# Fitting a minibinder to a helical face of a UPF0033 protein

The surface covered by this binder lies on a UPF0033 domain-containing protein from Aureimonas. Two helical stretches and an adjoining loop form a patch of leucine, alanine and proline, with basic side chains on one stretch and acidic side chains and a histidine on the other.

Target sequence: MTAEGLDRKSAEANKGAARGETDLCGRLDLRGLKCPLPALRTRKALSRRAPGSRLSVLADDPLAPLDLAHLCRMEGHEAEPPVTLEGGGWRFEITKGERPASAPQ

The starting design is a helical minibinder of 68 residues: SSKAEKYIKQLEEAKKKGDAKAMIKIAAEAFKDMGYSAFLSSEFFKKVYDALGMNRDEFLDKLEDYLQ

Modelled complex:
Amino acid sequence: MTAEGLDRKSAEANKGAARGETDLCGRLDLRGLKCPLPALRTRKALSRRAPGSRLSVLADDPLAPLDLAHLCRMEGHEAEPPVTLEGGGWRFEITKGERPASAPQ
Amino acid sequence: SSKAEKYIKQLEEAKKKGDAKAMIKIAAEAFKDMGYSAFLSSEFFKKVYDALGMNRDEFLDKLEDYLQ
């Protein structure tokens, strides 16, 4: 059982399933995936979530901090500074922005 | 920039042949070579999904499926 922050809305933490299995629980484990997959998977997961909702992303590709920061900037999401994980990689806490994915002109 | 120019030339050749699979393959190669940030900021990015007749989101979904 992975550690959880149970004092808040972090009851959705689950054992490390690889890809996309925890989208509904607000946690996405992308460790083991290399650029550009961490950013692509995060983009897709965020496109399926309501604005203002929070997504925790785990990734260990060396480019993940750069790529996820770029994703958030381009698509208007908020990201906290990454938290270093003991086993390697980081946890990124992202809040979905209010901009629709394909806004009309 | 110079990487984007290389891939644009390859794209134009595939486009002349109407070879959509080649265009996807070239795009996936460019994506892995340039990385997420540089690829999405490149001149190549819009040119390729326009050539494929896709919008940005459709194209990124297609690339995700291909790269898996």

All structures and binding outcomes described here are computed predictions, not measurements.

At the start, binder helix 3 lays Tyr36 against target Ala39, Asp67 and Leu71, and Ser37 against target His70. From helix 2, Phe31 covers target Pro36 and Leu40. Helix 5 adds packing through Leu60 and Leu67, along with salt bridges to target Arg41, Arg43 and Glu75. Each trial applies one or more swaps to the current lead, meaning the best design so far.

## Helix 3 and the charged face of helix 5

Trial 1, L40T, is predicted to render the binder more potent at binding the target. Binder Leu40 has no lasting partner, whereas Thr40 hydrogen-bonds to target His70. Nearby, binder Ser37 gains hydrogen bonds to target Asp67, although binder Glu64 stops packing on target Arg41. A short side chain with a hydroxyl appears to suit the histidine, and this variant becomes the current lead.

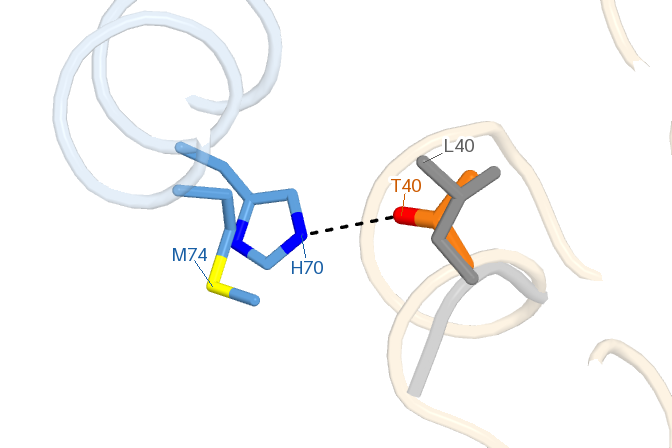
The L40T swap beside target His70 and Met74, with the old side chain in gray, the new one in orange and target residues in blue. In every panel, a dashed line is a polar contact in that particular model; some don't hold up in repeat predictions, and the text doesn't count them.

In trial 2, Y49F + E64I + D65E makes the modelled binder bind far worse. Ile64 still touches target Leu40 but cannot replace the salt bridges of Glu64 to target Arg41 and Lys44. Binder Asp61 and Ser37 also lose polar bonds, and new contacts elsewhere fail to compensate. Since binder positions 49 and 65 have no steady partners, the lost charge at 64 is the likeliest cause.

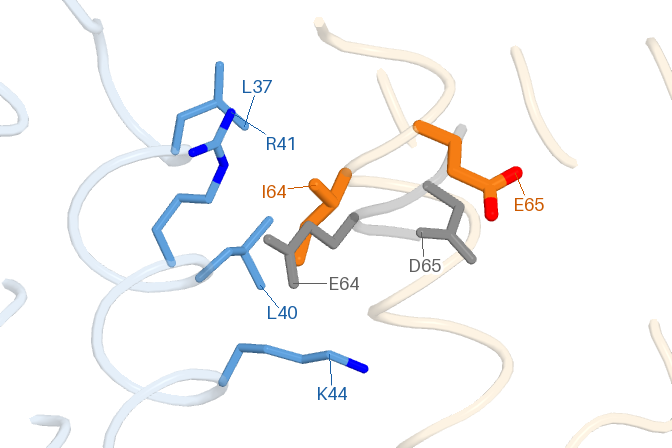
E64I + D65E, with target Leu37, Leu40, Arg41 and Lys44.

Trial 3 tests R56M + E64R, which, by the model's account, likely diminishes binding greatly. No reliable pose emerges, so the new contacts are unknown. In the current lead, Arg56 pairs with target Glu75, and Glu64 with target Arg41 and Lys44. The swaps remove both charge matches and would put an arginine opposite a basic patch.

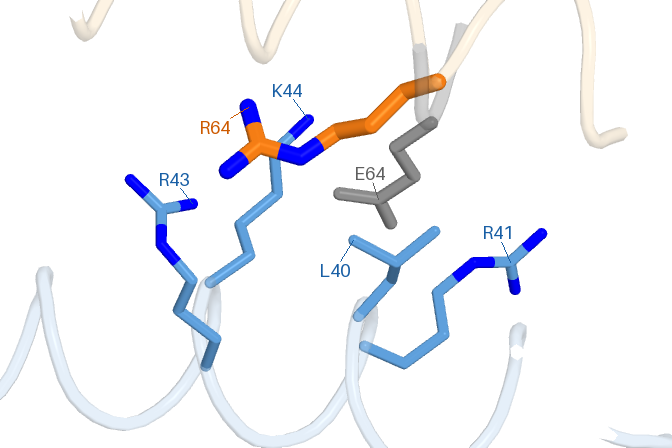
E64R laid onto the earlier design's pose, near target Leu40, Arg41, Arg43 and Lys44.

The S41K variant of trial 4 is predicted to bind far less avidly than the current lead. Binder Ser41 hydrogen-bonds to target His70, while lysine merely rests against it. The side-chain bond from binder Ser37 to target Asp67 also disappears, as does the packing of binder Leu60 on target Leu40. A long, charged side chain here may disturb how the binder sits.

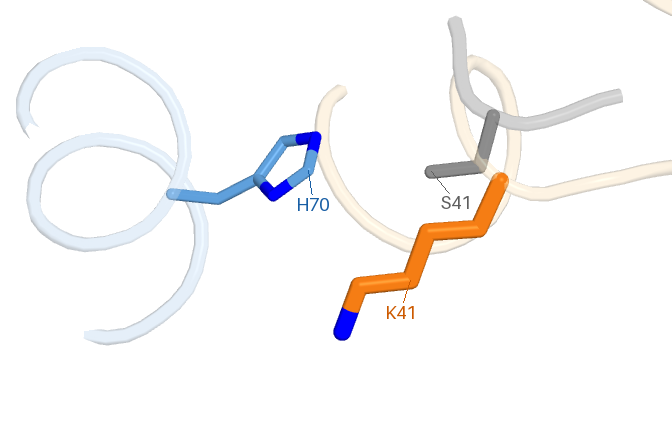
S41K next to target His70.

## The central tyrosine and its flanks

Trial 5, Y36E + E64L, is classed by the prediction as strongly affinity-reducing. Binder Tyr36 spans target Ala39, Asp67, His70 and Leu71. Glutamate would give up that broad ring and bring negative charge near Asp67, while leucine at binder position 64 cannot form salt bridges. Either could be responsible, and the variant cannot be placed on the target with confidence.

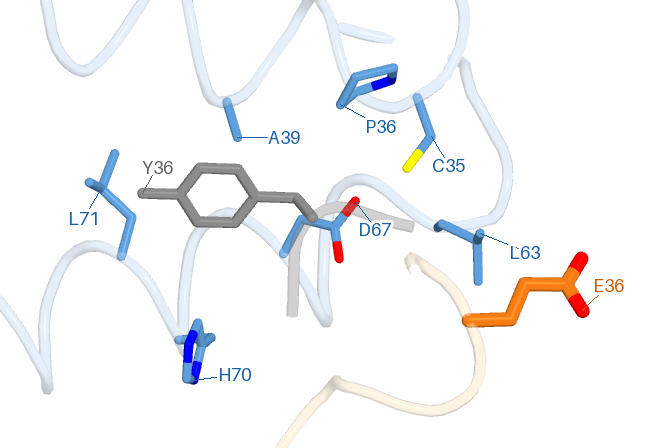
Y36E laid onto the earlier design's pose, among target Ala39, Asp67, His70 and Leu71.

In trial 6, S37N + L67V reduces predicted binding. Binder Asn37 stays against target His70 but lacks the backbone and side-chain hydrogen bonds that serine makes to target Asp67. Binder Val67 keeps the contact with target Pro36 and adds target Leu37. The visible loss is thus at binder position 37, where asparagine may be too bulky for a close approach.

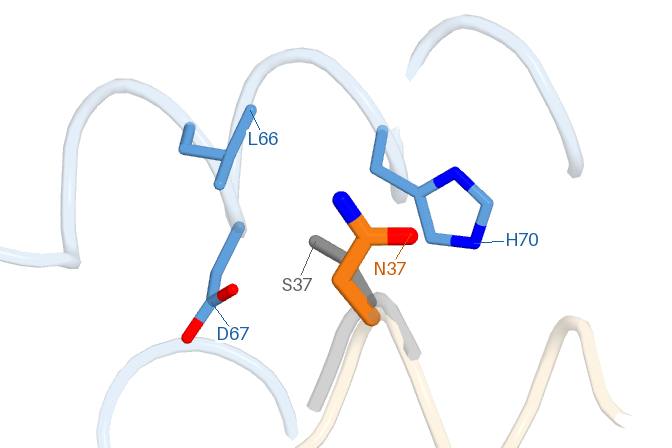
S37N with target Leu66, Asp67 and His70.

Trial 7, D57Q + L60H, is expected to render the binder far less potent. Gln57 retains a hydrogen bond to target Arg43, but the salt bridges to that arginine from binder positions 57 and 61 both vanish. His60 touches target Leu40 and Arg43, as leucine does, but with a more polar side chain. Weaker charge pairing and a poorer hydrophobic match may both contribute.

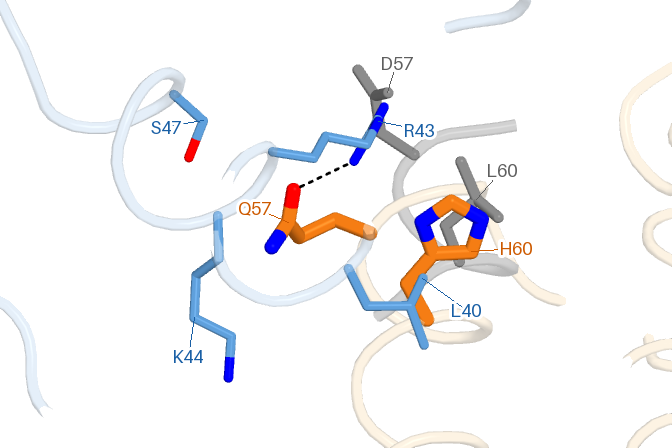
D57Q + L60H opposite target Leu40, Arg43, Lys44 and Ser47.

In trial 8, Q68M makes the binder bind worse in the model. The terminal Gln68 forms a backbone hydrogen bond with target Arg41, and methionine exchanges this for packing on target Leu37 and Arg41. At the end of the chain, the added nonpolar contact seems worth less than the polar bond.

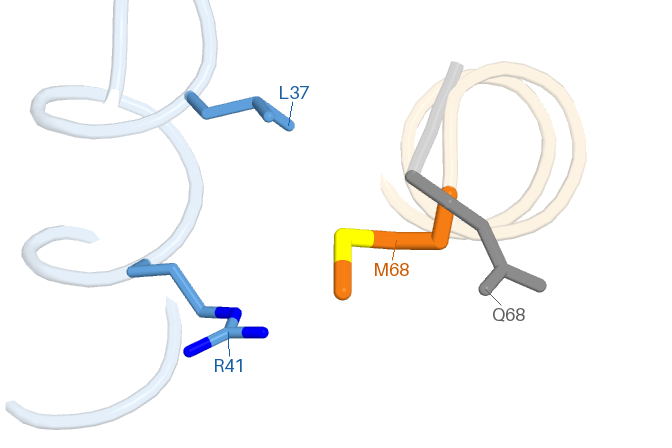
Q68M beside target Leu37 and Arg41.

Trial 9 combines S37A + T40Y + D57N, which the model suggests diminishes binding. Binder Tyr40 packs on target His70 and Met74 and hydrogen-bonds to Glu75, but the threonine's bond to His70 is gone. Binder Ala37 makes a backbone bond to His70 in place of serine's bonds to target Asp67. Binder Asn57 hydrogen-bonds to target Arg43 without a salt bridge. With so much rearranged, no single swap can take the blame.

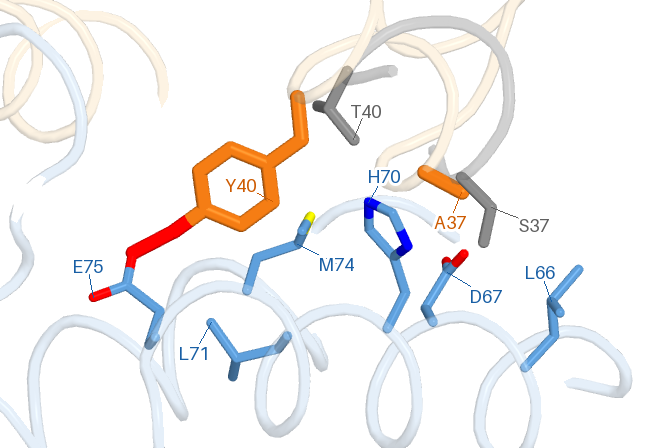
S37A + T40Y along target Leu66, Asp67, His70, Leu71, Met74 and Glu75.

## Around the target's proline loop and basic helix

The F31Y + R56T variant of trial 10 is expected to bind far less avidly than the current lead. Its pose is too uncertain to read. Tyrosine would add a hydroxyl where binder Phe31 meets the nonpolar target Pro36 and Leu40, and threonine cannot reproduce the salt bridge from binder Arg56 to target Glu75.

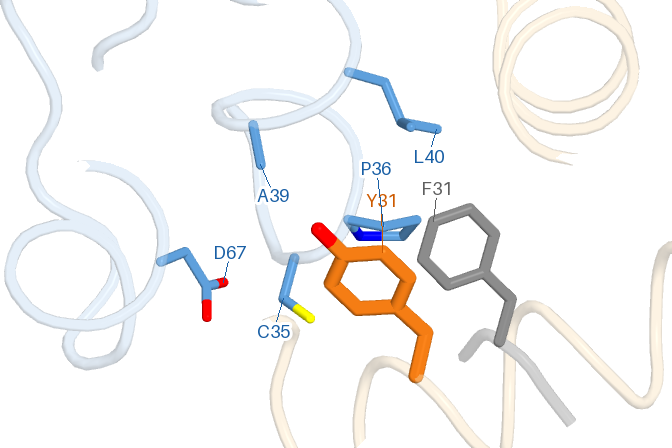
F31Y near target Cys35, Pro36, Ala39, Leu40 and Asp67.

Trial 11, Y36N + D57N + D65R, comes out as sharply affinity-reducing in the computation. No dependable arrangement of the complex is found. Asparagine is too small to cover the surface under binder Tyr36, and at binder position 57 it removes a charge paired with target Arg43. Binder Asp65 has no regular contact, though arginine there makes helix 5 less complementary in charge to the basic stretch.

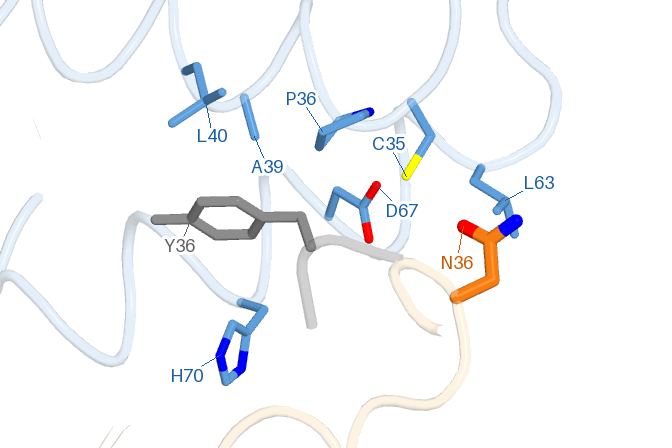
Y36N laid onto the earlier design's pose, with target Pro36, Ala39, Leu40, Asp67 and His70.

In trial 12, D61E + L67R + Q68R greatly reduces modelled binding. The current lead uses Asp61 to pair with target Arg43, Leu67 to cover target Pro36, and Gln68 for a backbone bond with target Arg41. The variant has no trustworthy pose, but two added arginines near a basic surface, one replacing a hydrophobic contact, offer a plausible explanation.

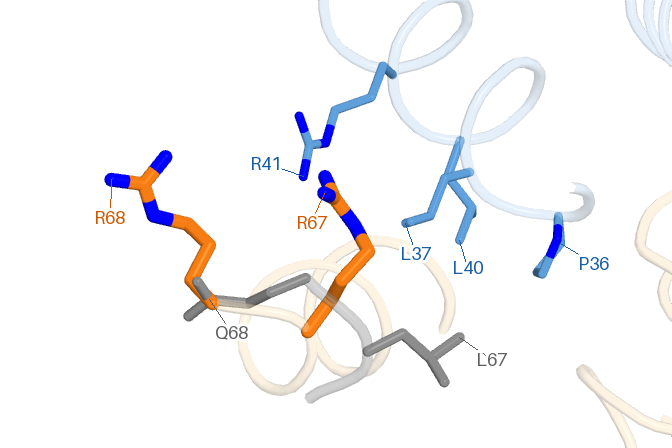
L67R + Q68R laid onto the earlier design's pose, by target Pro36, Leu37, Leu40 and Arg41.

## Where helices 2 and 3 meet the target

Trial 13, S2P + K32R + S37A, is predicted to render the binder more potent. Ala37 gives up serine's side-chain bond to target Asp67, but keeps the backbone bond and the contact with target His70, and now packs on target Leu66. Binder Tyr36 gains a contact with target Leu40 and its own backbone bond to Asp67. Binder position 2 has no steady contact, and position 32 only grazes the target's loop, before and after.

A snugger fit of helix 3 around the small alanine is a reasonable inference. The swap is not isolated, however, and in different company in trial 9 it belongs to a poorer design. All three swaps pass into the current lead.

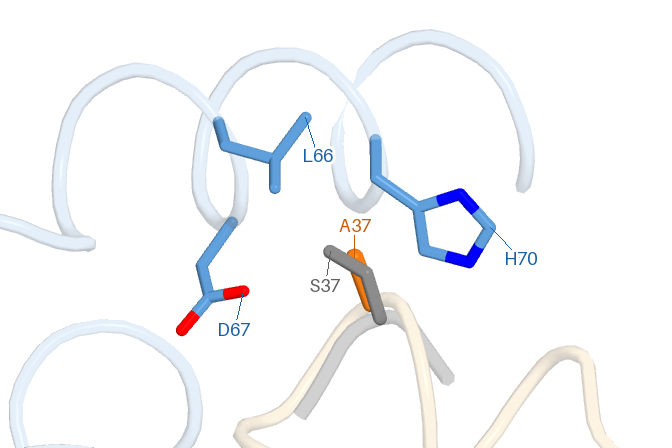
S37A with target Leu66, Asp67 and His70.

In trial 14, T40Q makes the binder bind far worse, according to the prediction. Gln40 lies against target His70 without the hydrogen bond that threonine makes, and binder Ser41 loses its bond to the same histidine. Polarity alone seems insufficient, perhaps because glutamine holds its polar group too far from the helix.

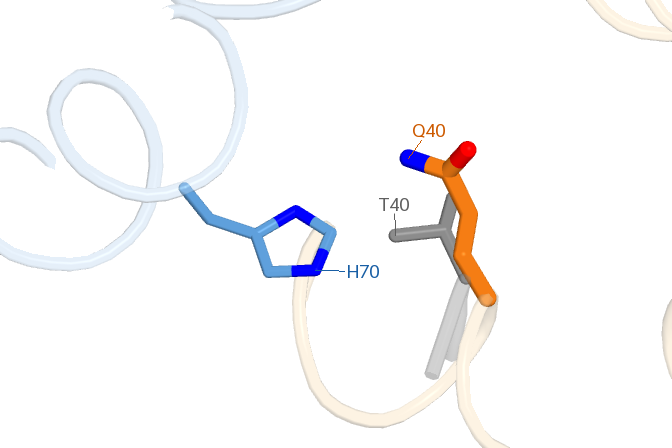
T40Q next to target His70.

Trial 15 introduces T40F, which the model says likely diminishes binding by a wide margin. Binder Phe40 cannot keep the hydrogen bond to target His70 and only brushes target Met74. Binder Tyr36 loses its packing on target Leu40 and His70, and binder Ala37 parts from target Leu66. The large ring appears to unsettle its neighbours while adding little itself.

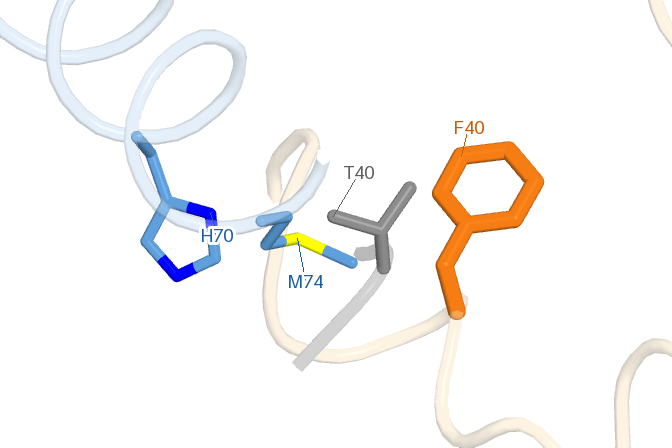
T40F beside target His70 and Met74.

The F31A + D50K variant of trial 16 is predicted to bind more avidly than the current lead. Binder Ala31 still touches target Pro36 but, unlike phenylalanine, does not reach target Leu40. Binder Leu63 now packs on that leucine, and binder Glu64 settles against target Arg41 and Lys44, although binder Ser41 loses its bond to target His70.

Removing the ring may let helix 5 move closer. Binder position 50 has no steady partner in either design, so the contacts do not explain any share it has in the result. Both swaps are carried forward.

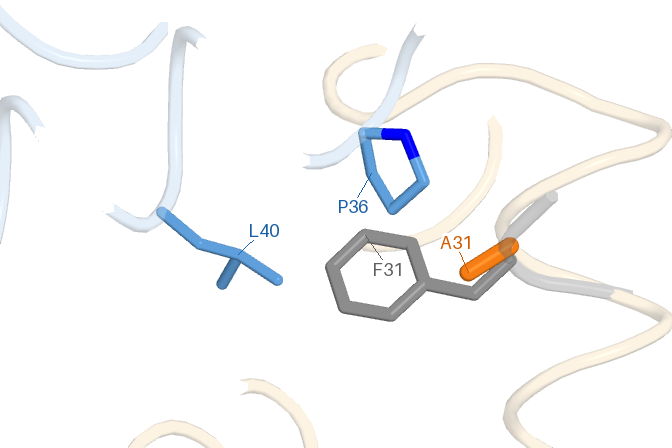
F31A facing target Pro36 and Leu40.

In trial 17, R32L + A37N reduces computed binding. Binder Ala37 packs on target Leu66, Asp67 and His70, whereas asparagine keeps only His70. The backbone bonds from binder positions 36 and 37 to Asp67 are lost, along with packing by binder Ala31 and Asp57. Leu32, like the arginine it replaces, scarcely meets the target. As in trial 6, the pattern suggests too little room for asparagine.

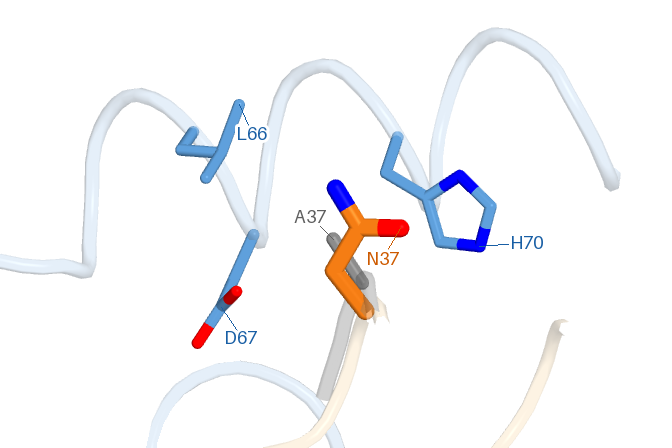
A37N with target Leu66, Asp67 and His70.

Trial 18, A37G + T40L, greatly reduces predicted binding. Binder Gly37 loses alanine's packing and its backbone bond to target Asp67, and only skims target His70 and Met74. Binder Leu40 rests on Met74 instead of bonding to His70, and binder Tyr36 also loses that histidine. Glycine lacks a methyl group to pack and tends to destabilize helices, which may compound the missing hydrogen bond.

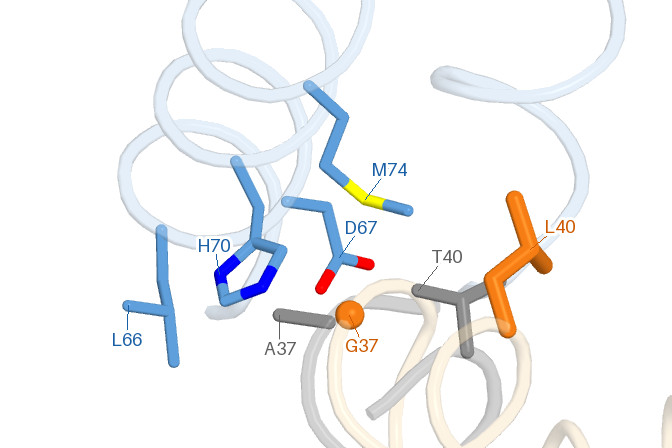
A37G + T40L near target Leu66, Asp67, His70 and Met74.

Trial 19, T40L alone, is expected to render the binder less potent. The threonine's hydrogen bond to target His70 gives way to a glancing contact. Binder Ala37 no longer packs on target Asp67, nor binder Asp57 on target Arg43. The result mirrors trial 1, and because the decline is milder than in trial 18, glycine probably carries a cost of its own there.

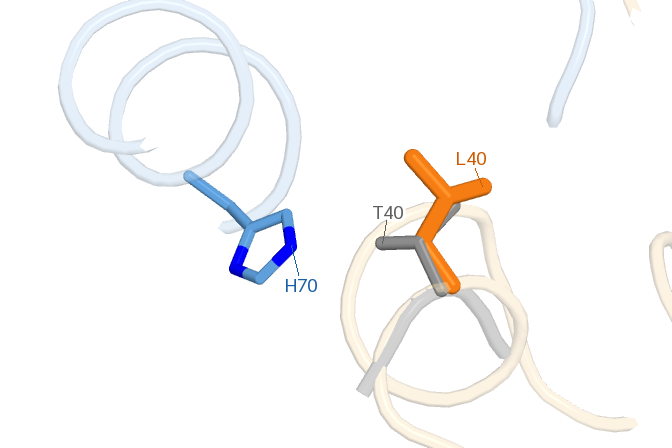
T40L next to target His70.

## The whole interface

The best design is that of trial 16. It carries S2P + F31A + K32R + S37A + L40T + D50K and is predicted to bind far better than the starting design, with a confidently modelled interface.

Final sequence: SPKAEKYIKQLEEAKKKGDAKAMIKIAAEAARDMGYAAFTSSEFFKKVYKALGMNRDEFLDKLEDYLQ

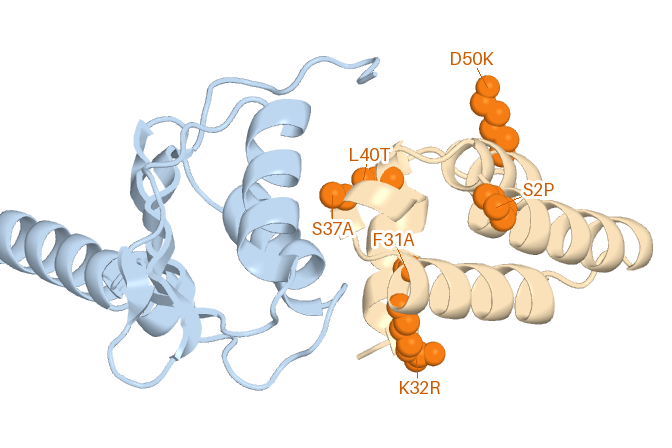
The whole final complex, with the target in pale blue, the binder in pale orange and side chains that differ from the start as orange spheres.

On binder helix 3, the predictions favor a broad aromatic residue followed by small ones. Tyr36 spans both helical stretches of the target, and Ala37 fits against target Leu66, Asp67 and His70, with both making backbone bonds to Asp67. Thr40 offers a short hydroxyl-bearing side chain to His70. This is the best-supported preference, since leucine, glutamine and phenylalanine each fare worse as single swaps. On helix 2, alanine suffices at position 31, at least alongside Lys50.

On binder helix 5, the predictions favor leucines at 60, 63 and 67 over target Leu40, Pro36 and Leu37, bordered by complementary charges. Binder Asp57 and Asp61 pair with target Arg43, binder Glu64 with target Arg41, and binder Arg56 with target Glu75, though the evidence here comes from contacts and combined swaps. The changes to avoid are neutralizing or reversing those charges, adding arginines opposite the basic stretch and, elsewhere on the binder, trading Tyr36 for a smaller polar residue or placing asparagine or glycine at 37, lysine at 41 or methionine at 68.